Nanobody variants against a phage head closure protein

The target is a phage head closure protein from Eubacteriales.

Target sequence: MWCDTLELGKLEIAVNDNGVEEETITTREVFCNEKSVTTNEYYQSSQNGNEIKIIFEVKQIDYEKEQFVLYENETYKIIRTYKTNSEDIELHCALKEGLA

Starting nanobody, numbered sequentially along the chain: QLQLVESGGGLVQPGGSLRLSCEASGSISSIMLLAWYRQAPGKQRELVAWILNSGLIDYADSVKGRFTISRDNAKNTVYLQMNSLRPEDTAIYYCAAFELIGGKSIAHWGKGTPVTVSS

Backbone model:
Amino acid sequence: MWCDTLELGKLEIAVNDNGVEEETITTREVFCNEKSVTTNEYYQSSQNGNEIKIIFEVKQIDYEKEQFVLYENETYKIIRTYKTNSEDIELHCALKEGLA
Amino acid sequence: QLQLVESGGGLVQPGGSLRLSCEASGSISSIMLLAWYRQAPGKQRELVAWILNSGLIDYADSVKGRFTISRDNAKNTVYLQMNSLRPEDTAIYYCAAFELIGGKSIAHWGKGTPVTVSS
């Protein structure tokens, strides 16, 4: 059921309100489906130093290699993607509170 | 208006290390994204590393494994530890802070600190 939305975000050069190109956070709102993180996926990601993750499913046509996800007032880093079929892609996202 | 001041640049030999600091005039704990950029003479400014307010980090491929970004919210400072420096790392390094307010990006830039890697 594709009733939810998230914002895909990246740092890029974009045109501002004054018509000038500058480094900018750009975001795009897309439809998504939140998926549960499996126990196996959780343990595999923690080996790489990623503590907590959430999985969002979006349409492949909507994903343009963005770097992070804004969802329900949280910011997530996209750590990998997985194409589940010809139309859909999973964004495997980390959320880590605390110091880097 | 948030002000950013970089320091720690200089001349270093290949294989050496430098630690850049960027001190902010106000709190950085709520700034969505802090980043280091660099610009070599005659080239476009390029992203080096960023750190989110959540502590999540990413790096440009060219610096992965050599550079480390970190932040100290108590000192309102973001750091870039640069190890195994190469001549191609020569650039002016800029600190940047990015906010999203009402869906609009607001950027604050430092004036830069020069780094030269040469024998």

All structures and outcomes described here are computed predictions, not laboratory measurements.

1. The first variant changes the binder's serine 54 to isoleucine, leucine 100 to tryptophan and serine 105 to tryptophan. Ser54, in CDR2, grazes target Thr75 and Leu95 through Glu97. In CDR3, Leu100 rests on target Ile25, while Ser105 contacts target Thr24 and Ile25 and hydrogen-bonds to the latter's backbone. Predicted affinity is lower than for the starting design, which is retained. No reliable binding arrangement emerges. Two bulky rings may crowd Ile25, but the effects of the edits cannot be separated.

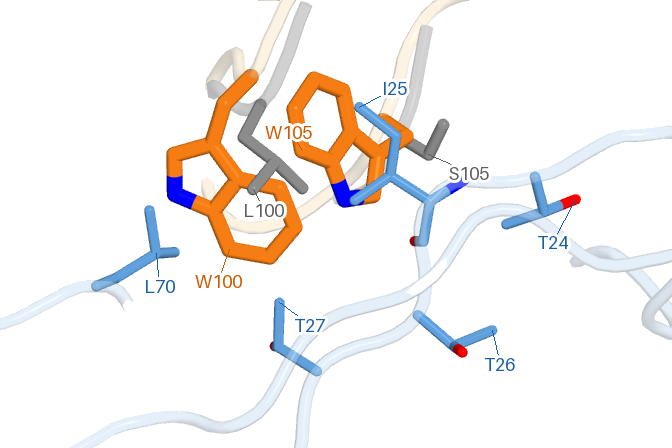
Leucine 100 and serine 105 to tryptophan, overlaid on the earlier pose near target Thr24 and Ile25, with old side chains gray, new ones orange and target residues blue. These views use one predicted model apiece and draw its polar contacts as dashes; only those that persist from model to model count as bonds in the text.

2. Three CDR2 edits come together: tryptophan 50 to glutamine, serine 54 to isoleucine and leucine 56 to methionine. Trp50 lies against target Lys77, Leu56 against target Lys77, Ala94 and Lys96, and Ser54 sits at the interface's edge. The combination is predicted to be severely damaging and is dropped. The binder's placement becomes uncertain. Losing the aromatic surface beside Lys77 is one plausible cause, though the other edits may contribute.

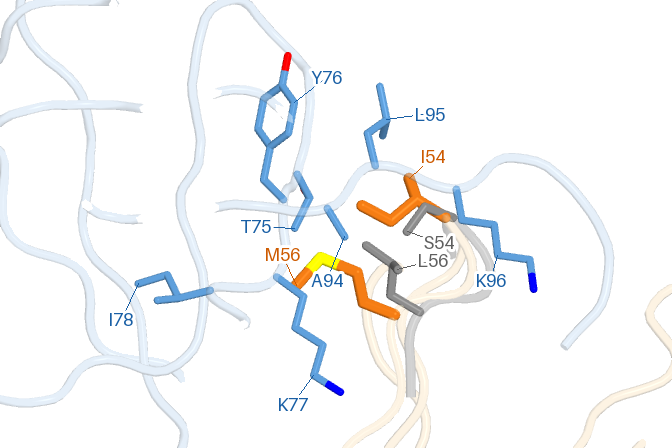
Leucine 56 to methionine and serine 54 to isoleucine, overlaid on the earlier pose near target Thr75, Lys77 and Lys96.

3. This variant changes phenylalanine 98 to isoleucine in CDR3, where the ring touches Leu11, Glu23 and Ile25 on the target's strands. Predicted affinity decreases sharply, so Phe98 stays. The new contacts cannot be assigned with confidence. A smaller, branched side chain probably cannot span the same patch, suggesting that hydrophobicity alone is not enough here.

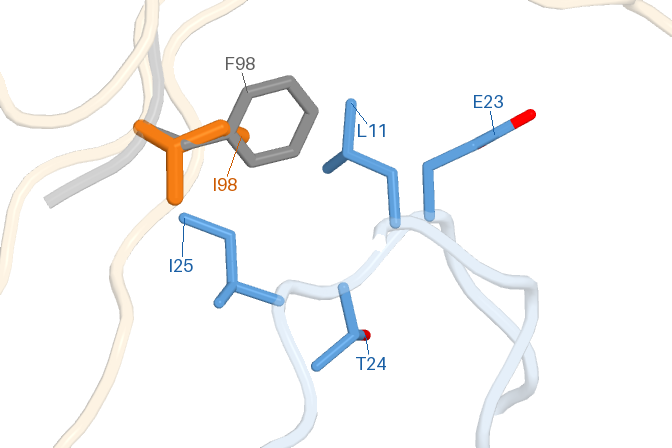
Phenylalanine 98 to isoleucine, overlaid on the earlier pose beside target Leu11, Glu23 and Ile25.

4. The edit is lysine 104 to tyrosine, at a CDR3 residue that forms a salt bridge with target Asp17. It is predicted to be tolerated, with no clear gain, and is not carried forward. Tyr104 only brushes Asp17, while binder Ser105 gains a hydrogen bond to target Thr24. Either the salt bridge contributes little, as is common for exposed charge pairs, or the new bond offsets its loss.

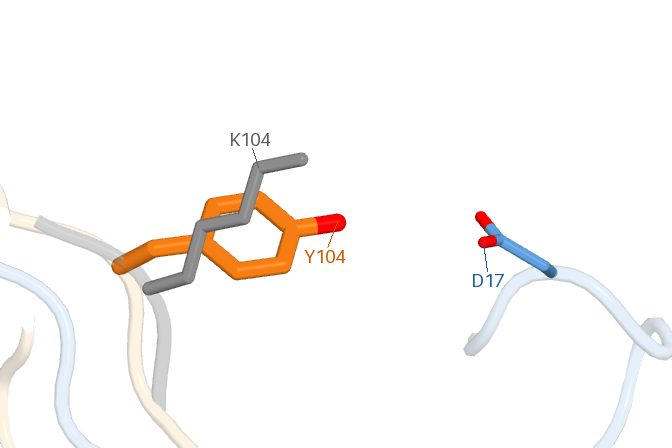
Lysine 104 to tyrosine, shown with target Asp17.

5. Changing aspartate 58 to glutamate lengthens a CDR2 side chain that lies against target Lys77 and forms a salt bridge with it. The variant is predicted to bind more weakly and is set aside. Its modelled contacts are unreliable. Because the charge is preserved, the likely problem is geometry: an extra methylene may put the carboxylate in a less useful place.

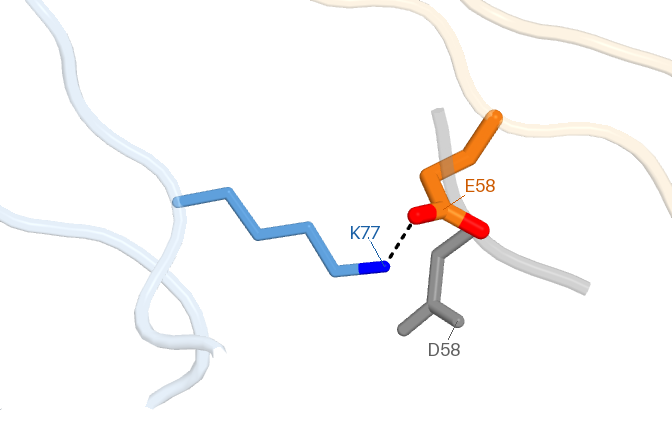
Aspartate 58 to glutamate, shown with target Lys77.

6. Next is tryptophan 50 to arginine, replacing the binder's ring against target Lys77. The predicted effect is strongly negative, and Trp50 is kept. No dependable complex is obtained. Tryptophan offers a broad face for a lysine to lie along, whereas arginine probably gives up that fit and brings a repelling positive charge.

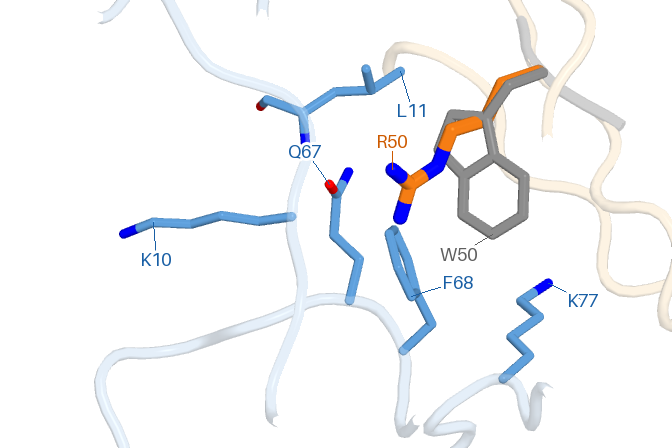
Tryptophan 50 to arginine, overlaid on the earlier pose near target Gln67, Phe68 and Lys77.

7. In CDR2, glycine 55 to alanine adds a methyl group to a residue that only skims target Gly98. Predicted affinity is essentially unchanged, and glycine remains. Ala55 makes a similarly faint contact with target Lys96. The loop seems to have room for the methyl group but little use for it.

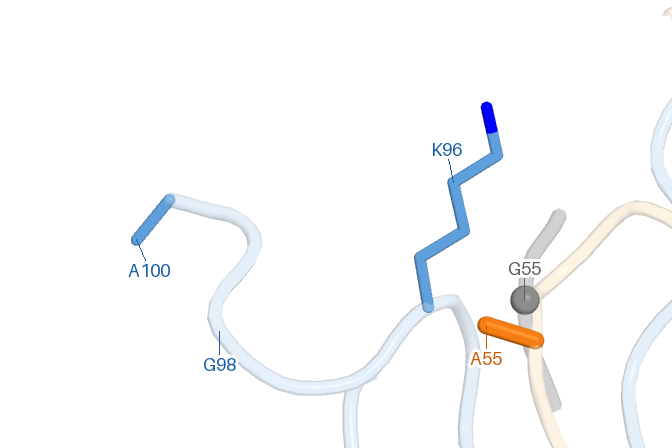
Glycine 55 to alanine, near target Lys96, Gly98 and Ala100.

8. This variant combines isoleucine 51 to threonine, leucine 100 to isoleucine and serine 105 to arginine. Binder Ile51 has no consistent target contact, while Leu100 and Ser105 both touch target Ile25, the serine also bonding to its backbone. Predicted affinity is much lower, and all three edits are discarded. With no trustworthy arrangement to inspect, the cause stays open: arginine could disrupt the hydrogen bond, or the other edits could alter loop shape and packing.

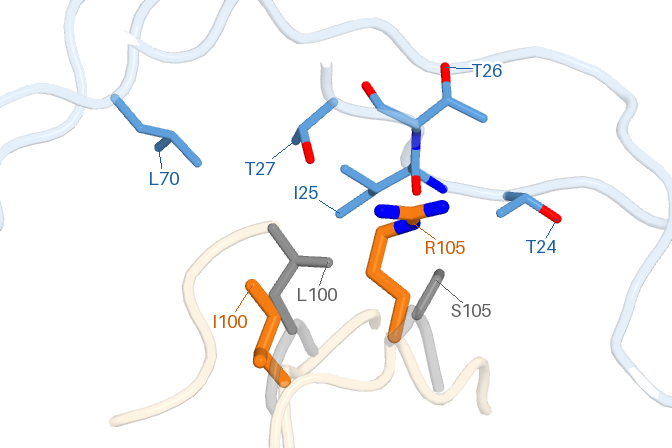
Serine 105 to arginine and leucine 100 to isoleucine, overlaid on the earlier pose near target Thr24, Ile25 and Leu70.

9. The edit isoleucine 57 to threonine alters a CDR2 residue whose backbone hydrogen-bonds to target Lys77. Predicted affinity increases, making this the best design so far. Thr57 keeps the same backbone bond, so the contacts do not explain the gain. Possibly a smaller, polar side chain suits the surroundings while retaining the branching that favors an extended backbone.

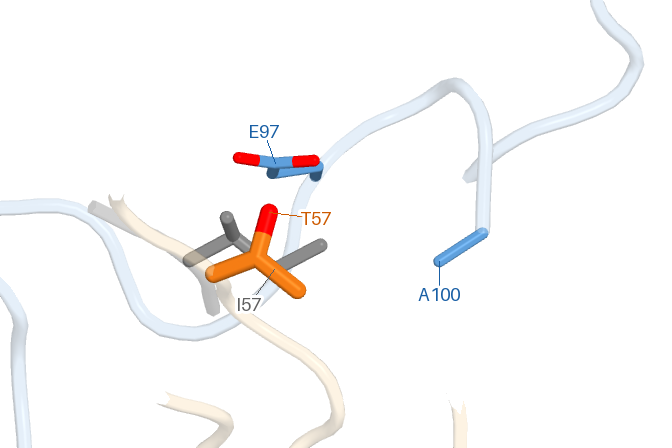
Isoleucine 57 to threonine, shown with target Glu97 and Ala100.

10. With Thr57 in place, leucine 56 to alanine trims a binder side chain that touches target Lys77, Ala94, Leu95 and Lys96. The edit is predicted to be advantageous and joins the best design so far. Ala56 retains only the Lys77 contact, and binder Met32 picks up contact with target Leu70, as it had in the starting design. Removing bulk may let the nanobody settle more comfortably, even though this position now touches less of the target.

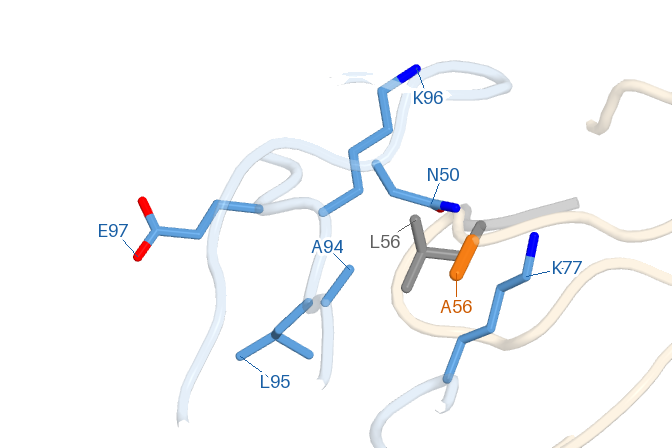
Leucine 56 to alanine, beside target Lys77, Ala94, Leu95 and Lys96.

11. On the design carrying Ala56 and Thr57, the edit is glycine 55 to glutamine. The glycine here makes only glancing contact with target Lys96. The predicted effect is neutral, so the edit is not adopted. Gln55 does lie against Lys96, but contact between two flexible residues at the rim probably adds little.

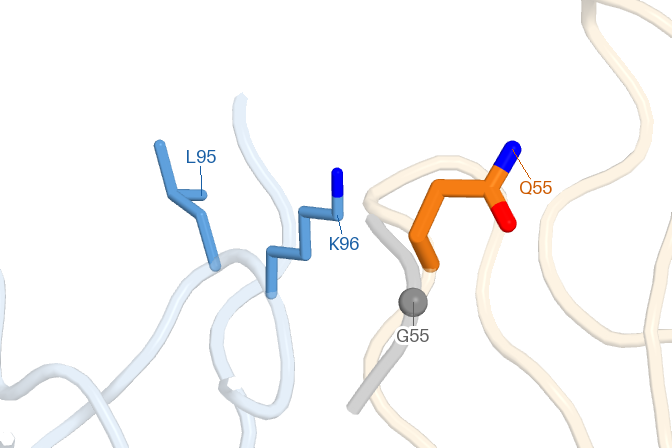
Glycine 55 to glutamine, near target Leu95 and Lys96.

12. The binder receives serine 54 to proline, threonine 57 to aspartate and alanine 107 to aspartate. Ser54 now rests on target Leu95, Thr57 makes the backbone bond to target Lys77, and Ala107 in CDR3 lightly touches target Glu23. This variant is predicted to bind far more weakly and is dropped. Its position on the target is unresolved. Proline or Asp57 might distort CDR2, and Asp107 might repel Glu23, but none is tested alone.

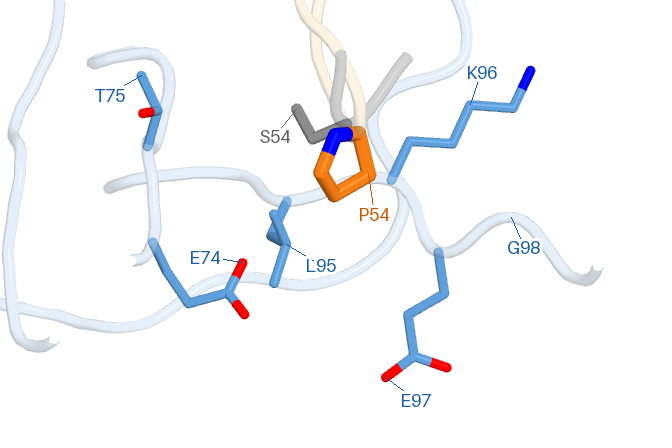
Serine 54 to proline, overlaid on the earlier pose near target Thr75, Leu95 and Lys96.

13. Phenylalanine 98 to isoleucine appears again, now alongside Ala56 and Thr57. The binder's ring still covers target Leu11, Glu23 and Ile25. The edit is again predicted to be highly damaging, and Phe98 is retained. As before, no convincing complex emerges, which suggests that the CDR2 changes cannot make up for losing this ring.

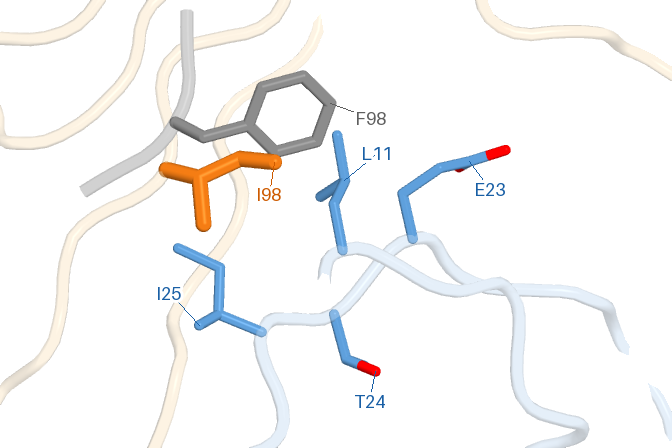
Phenylalanine 98 to isoleucine, shown with target Leu11, Glu23 and Ile25.

14. Serine 105 to glutamate introduces a charge where the binder touches target Ile25 and hydrogen-bonds to its backbone. Predicted affinity decreases steeply, so serine stays. The resulting contacts are uncertain. Glutamate may be too long to sit so near the target's strand, and its charge may be unwelcome close to target Glu23.

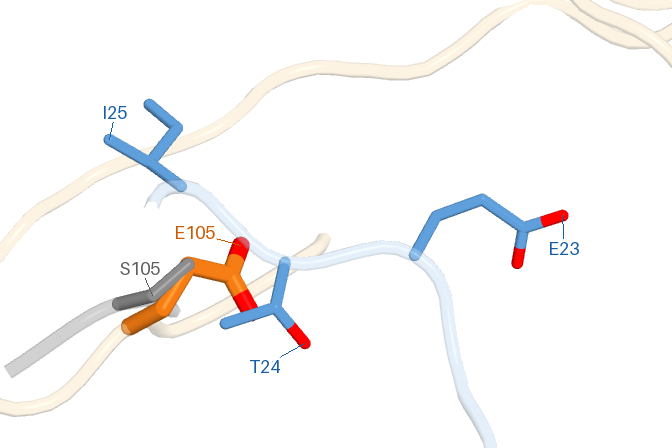
Serine 105 to glutamate, overlaid on the earlier pose beside target Glu23, Thr24 and Ile25.

15. This variant changes aspartate 58 to tyrosine. In the best design so far, Asp58 lies against target Lys77, although the salt bridge is not evident in that model. The predicted effect is strongly negative, and the edit is discarded. The binder cannot be placed reliably. Taken with the glutamate variant, this suggests that the site favors a side chain that is both short and acidic.

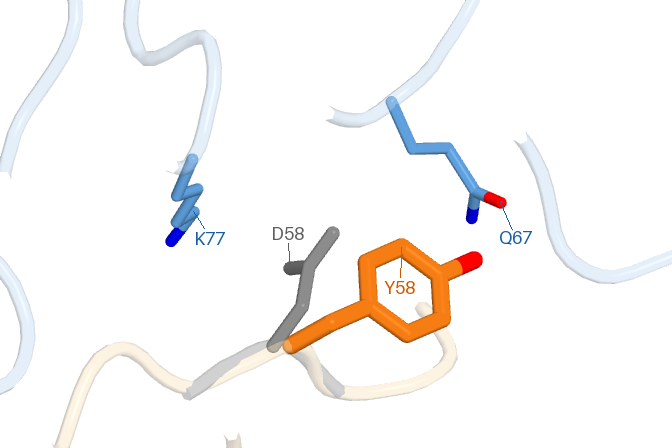
Aspartate 58 to tyrosine, overlaid on the earlier pose near target Gln67 and Lys77.

16. Alanine 56 to threonine enlarges the small CDR2 residue resting on target Lys77. Predicted affinity is lower, so Ala56 is kept. Thr56 still touches Lys77, and the contacts alone offer no explanation. Since alanine fares better than both leucine and threonine, limited space is a reasonable inference.

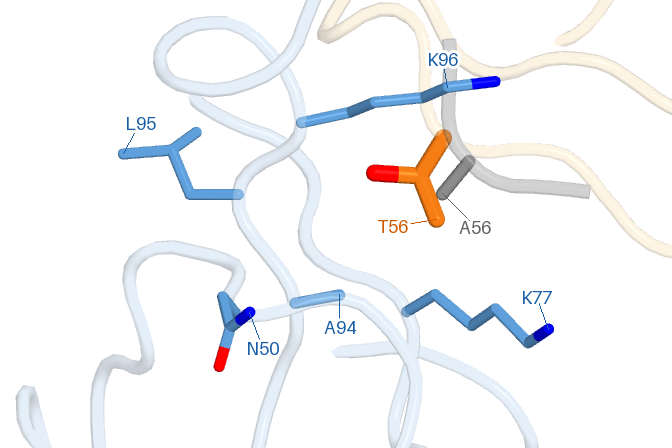
Alanine 56 to threonine, beside target Lys77, Ala94 and Lys96.

17. The edit serine 105 to aspartate puts a shorter acid at the CDR3 position bonded to the backbone of target Ile25. The variant is predicted to bind much more weakly and is not kept. It yields no dependable contacts. With both acids faring poorly, length alone is an unlikely explanation. A carboxylate is costly to remove from water and cannot donate a hydrogen bond as serine's hydroxyl can.

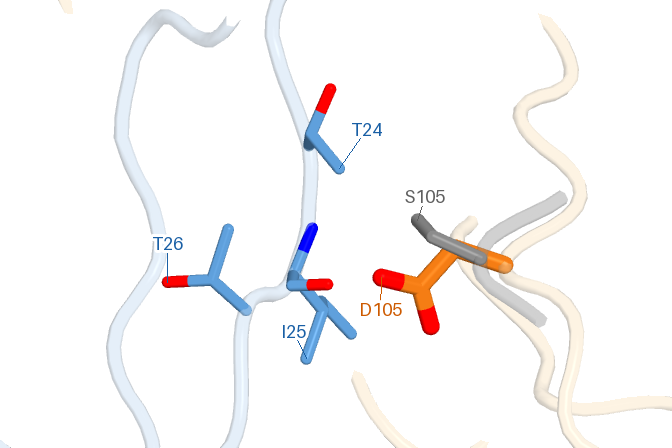
Serine 105 to aspartate, overlaid on the earlier pose beside target Thr24, Ile25 and Thr26.

18. In CDR2, serine 54 to asparagine replaces the residue lying against target Leu95. The edit is predicted to be tolerated without clear benefit, and Ser54 remains. Asn54 hydrogen-bonds to the backbone of target Thr75 in place of the Leu95 contact. One modest interaction appears to be traded for another.

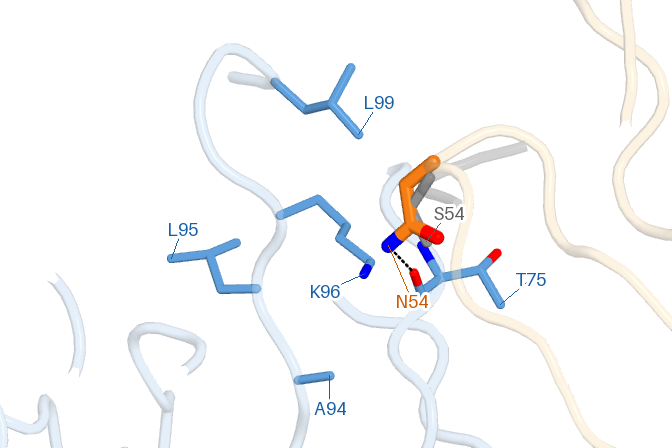
Serine 54 to asparagine, near target Thr75, Leu95 and Lys96.

19. This variant combines methionine 32 to leucine, glycine 102 to arginine and isoleucine 106 to leucine. Met32, in CDR1, sits against target Ile25, Phe68 and Leu70, while the two CDR3 residues make no persistent target contact. Predicted affinity is higher, and all three edits enter the best design so far. Leu32 touches target Ile25, Phe68 and Thr75, whereas Arg102 and Leu106 still lack steady contacts. Binder Leu33 gains contact with target Ile25, binder Leu52 meets target Phe68, and binder Asn53 hydrogen-bonds to target Thr75. The more compact leucine may let its neighbors approach, but the CDR3 edits could act through loop shape, so the credit belongs to the set.

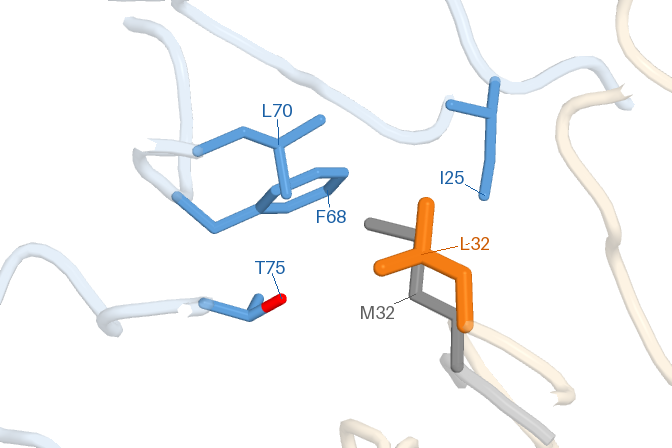
Methionine 32 to leucine, shown with target Ile25, Phe68, Leu70 and Thr75.

Variant 19 is the best design overall, differing from the start by Leu32, Ala56, Thr57, Arg102 and Leu106. It is predicted to bind far more tightly than the starting nanobody, although confidence in its modelled interface is only moderate.

Final sequence: QLQLVESGGGLVQPGGSLRLSCEASGSISSILLLAWYRQAPGKQRELVAWILNSGATDYADSVKGRFTISRDNAKNTVYLQMNSLRPEDTAIYYCAAFELIRGKSLAHWGKGTPVTVSS

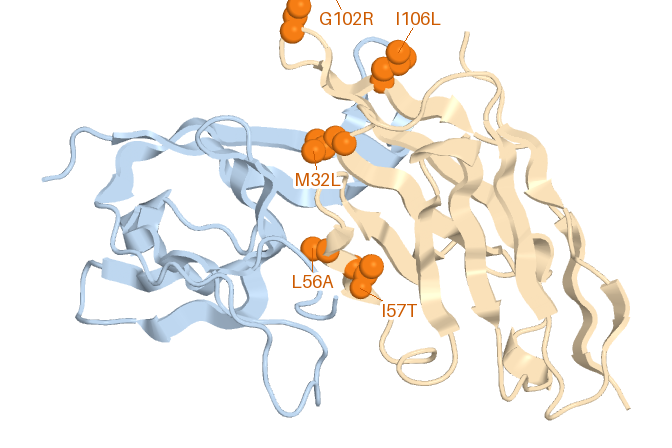
The whole final complex, with the target pale blue, the binder pale orange and side chains that differ from the start as orange spheres.

The predictions favor a binder that covers the target's hydrophobic strand residues and places short polar groups precisely beside them. Around target Leu11 and Ile25, that means an aromatic ring at binder position 98 and a small hydroxyl at 105 to bond with the target's backbone. Binder leucines 32, 33, 47, 52 and 100 extend the nonpolar cover over this patch and target Phe68, though their individual contributions are not isolated. Framework Tyr37, Arg45 and Trp109 surround target Glu23 in the model, with Arg45 forming a salt bridge, but none of them is varied.

Around target Lys77, the predictions favor tryptophan at binder position 50, a small alanine at 56, threonine over isoleucine at 57, and aspartate at 58. Binder positions 54, 55 and 104 accept the single edits tried, with no predicted gain. The changes to avoid, on these predictions, are losing the ring at 50 or 98, placing an acid at 105, enlarging residue 56, and replacing Asp58 with something longer, even of the same charge.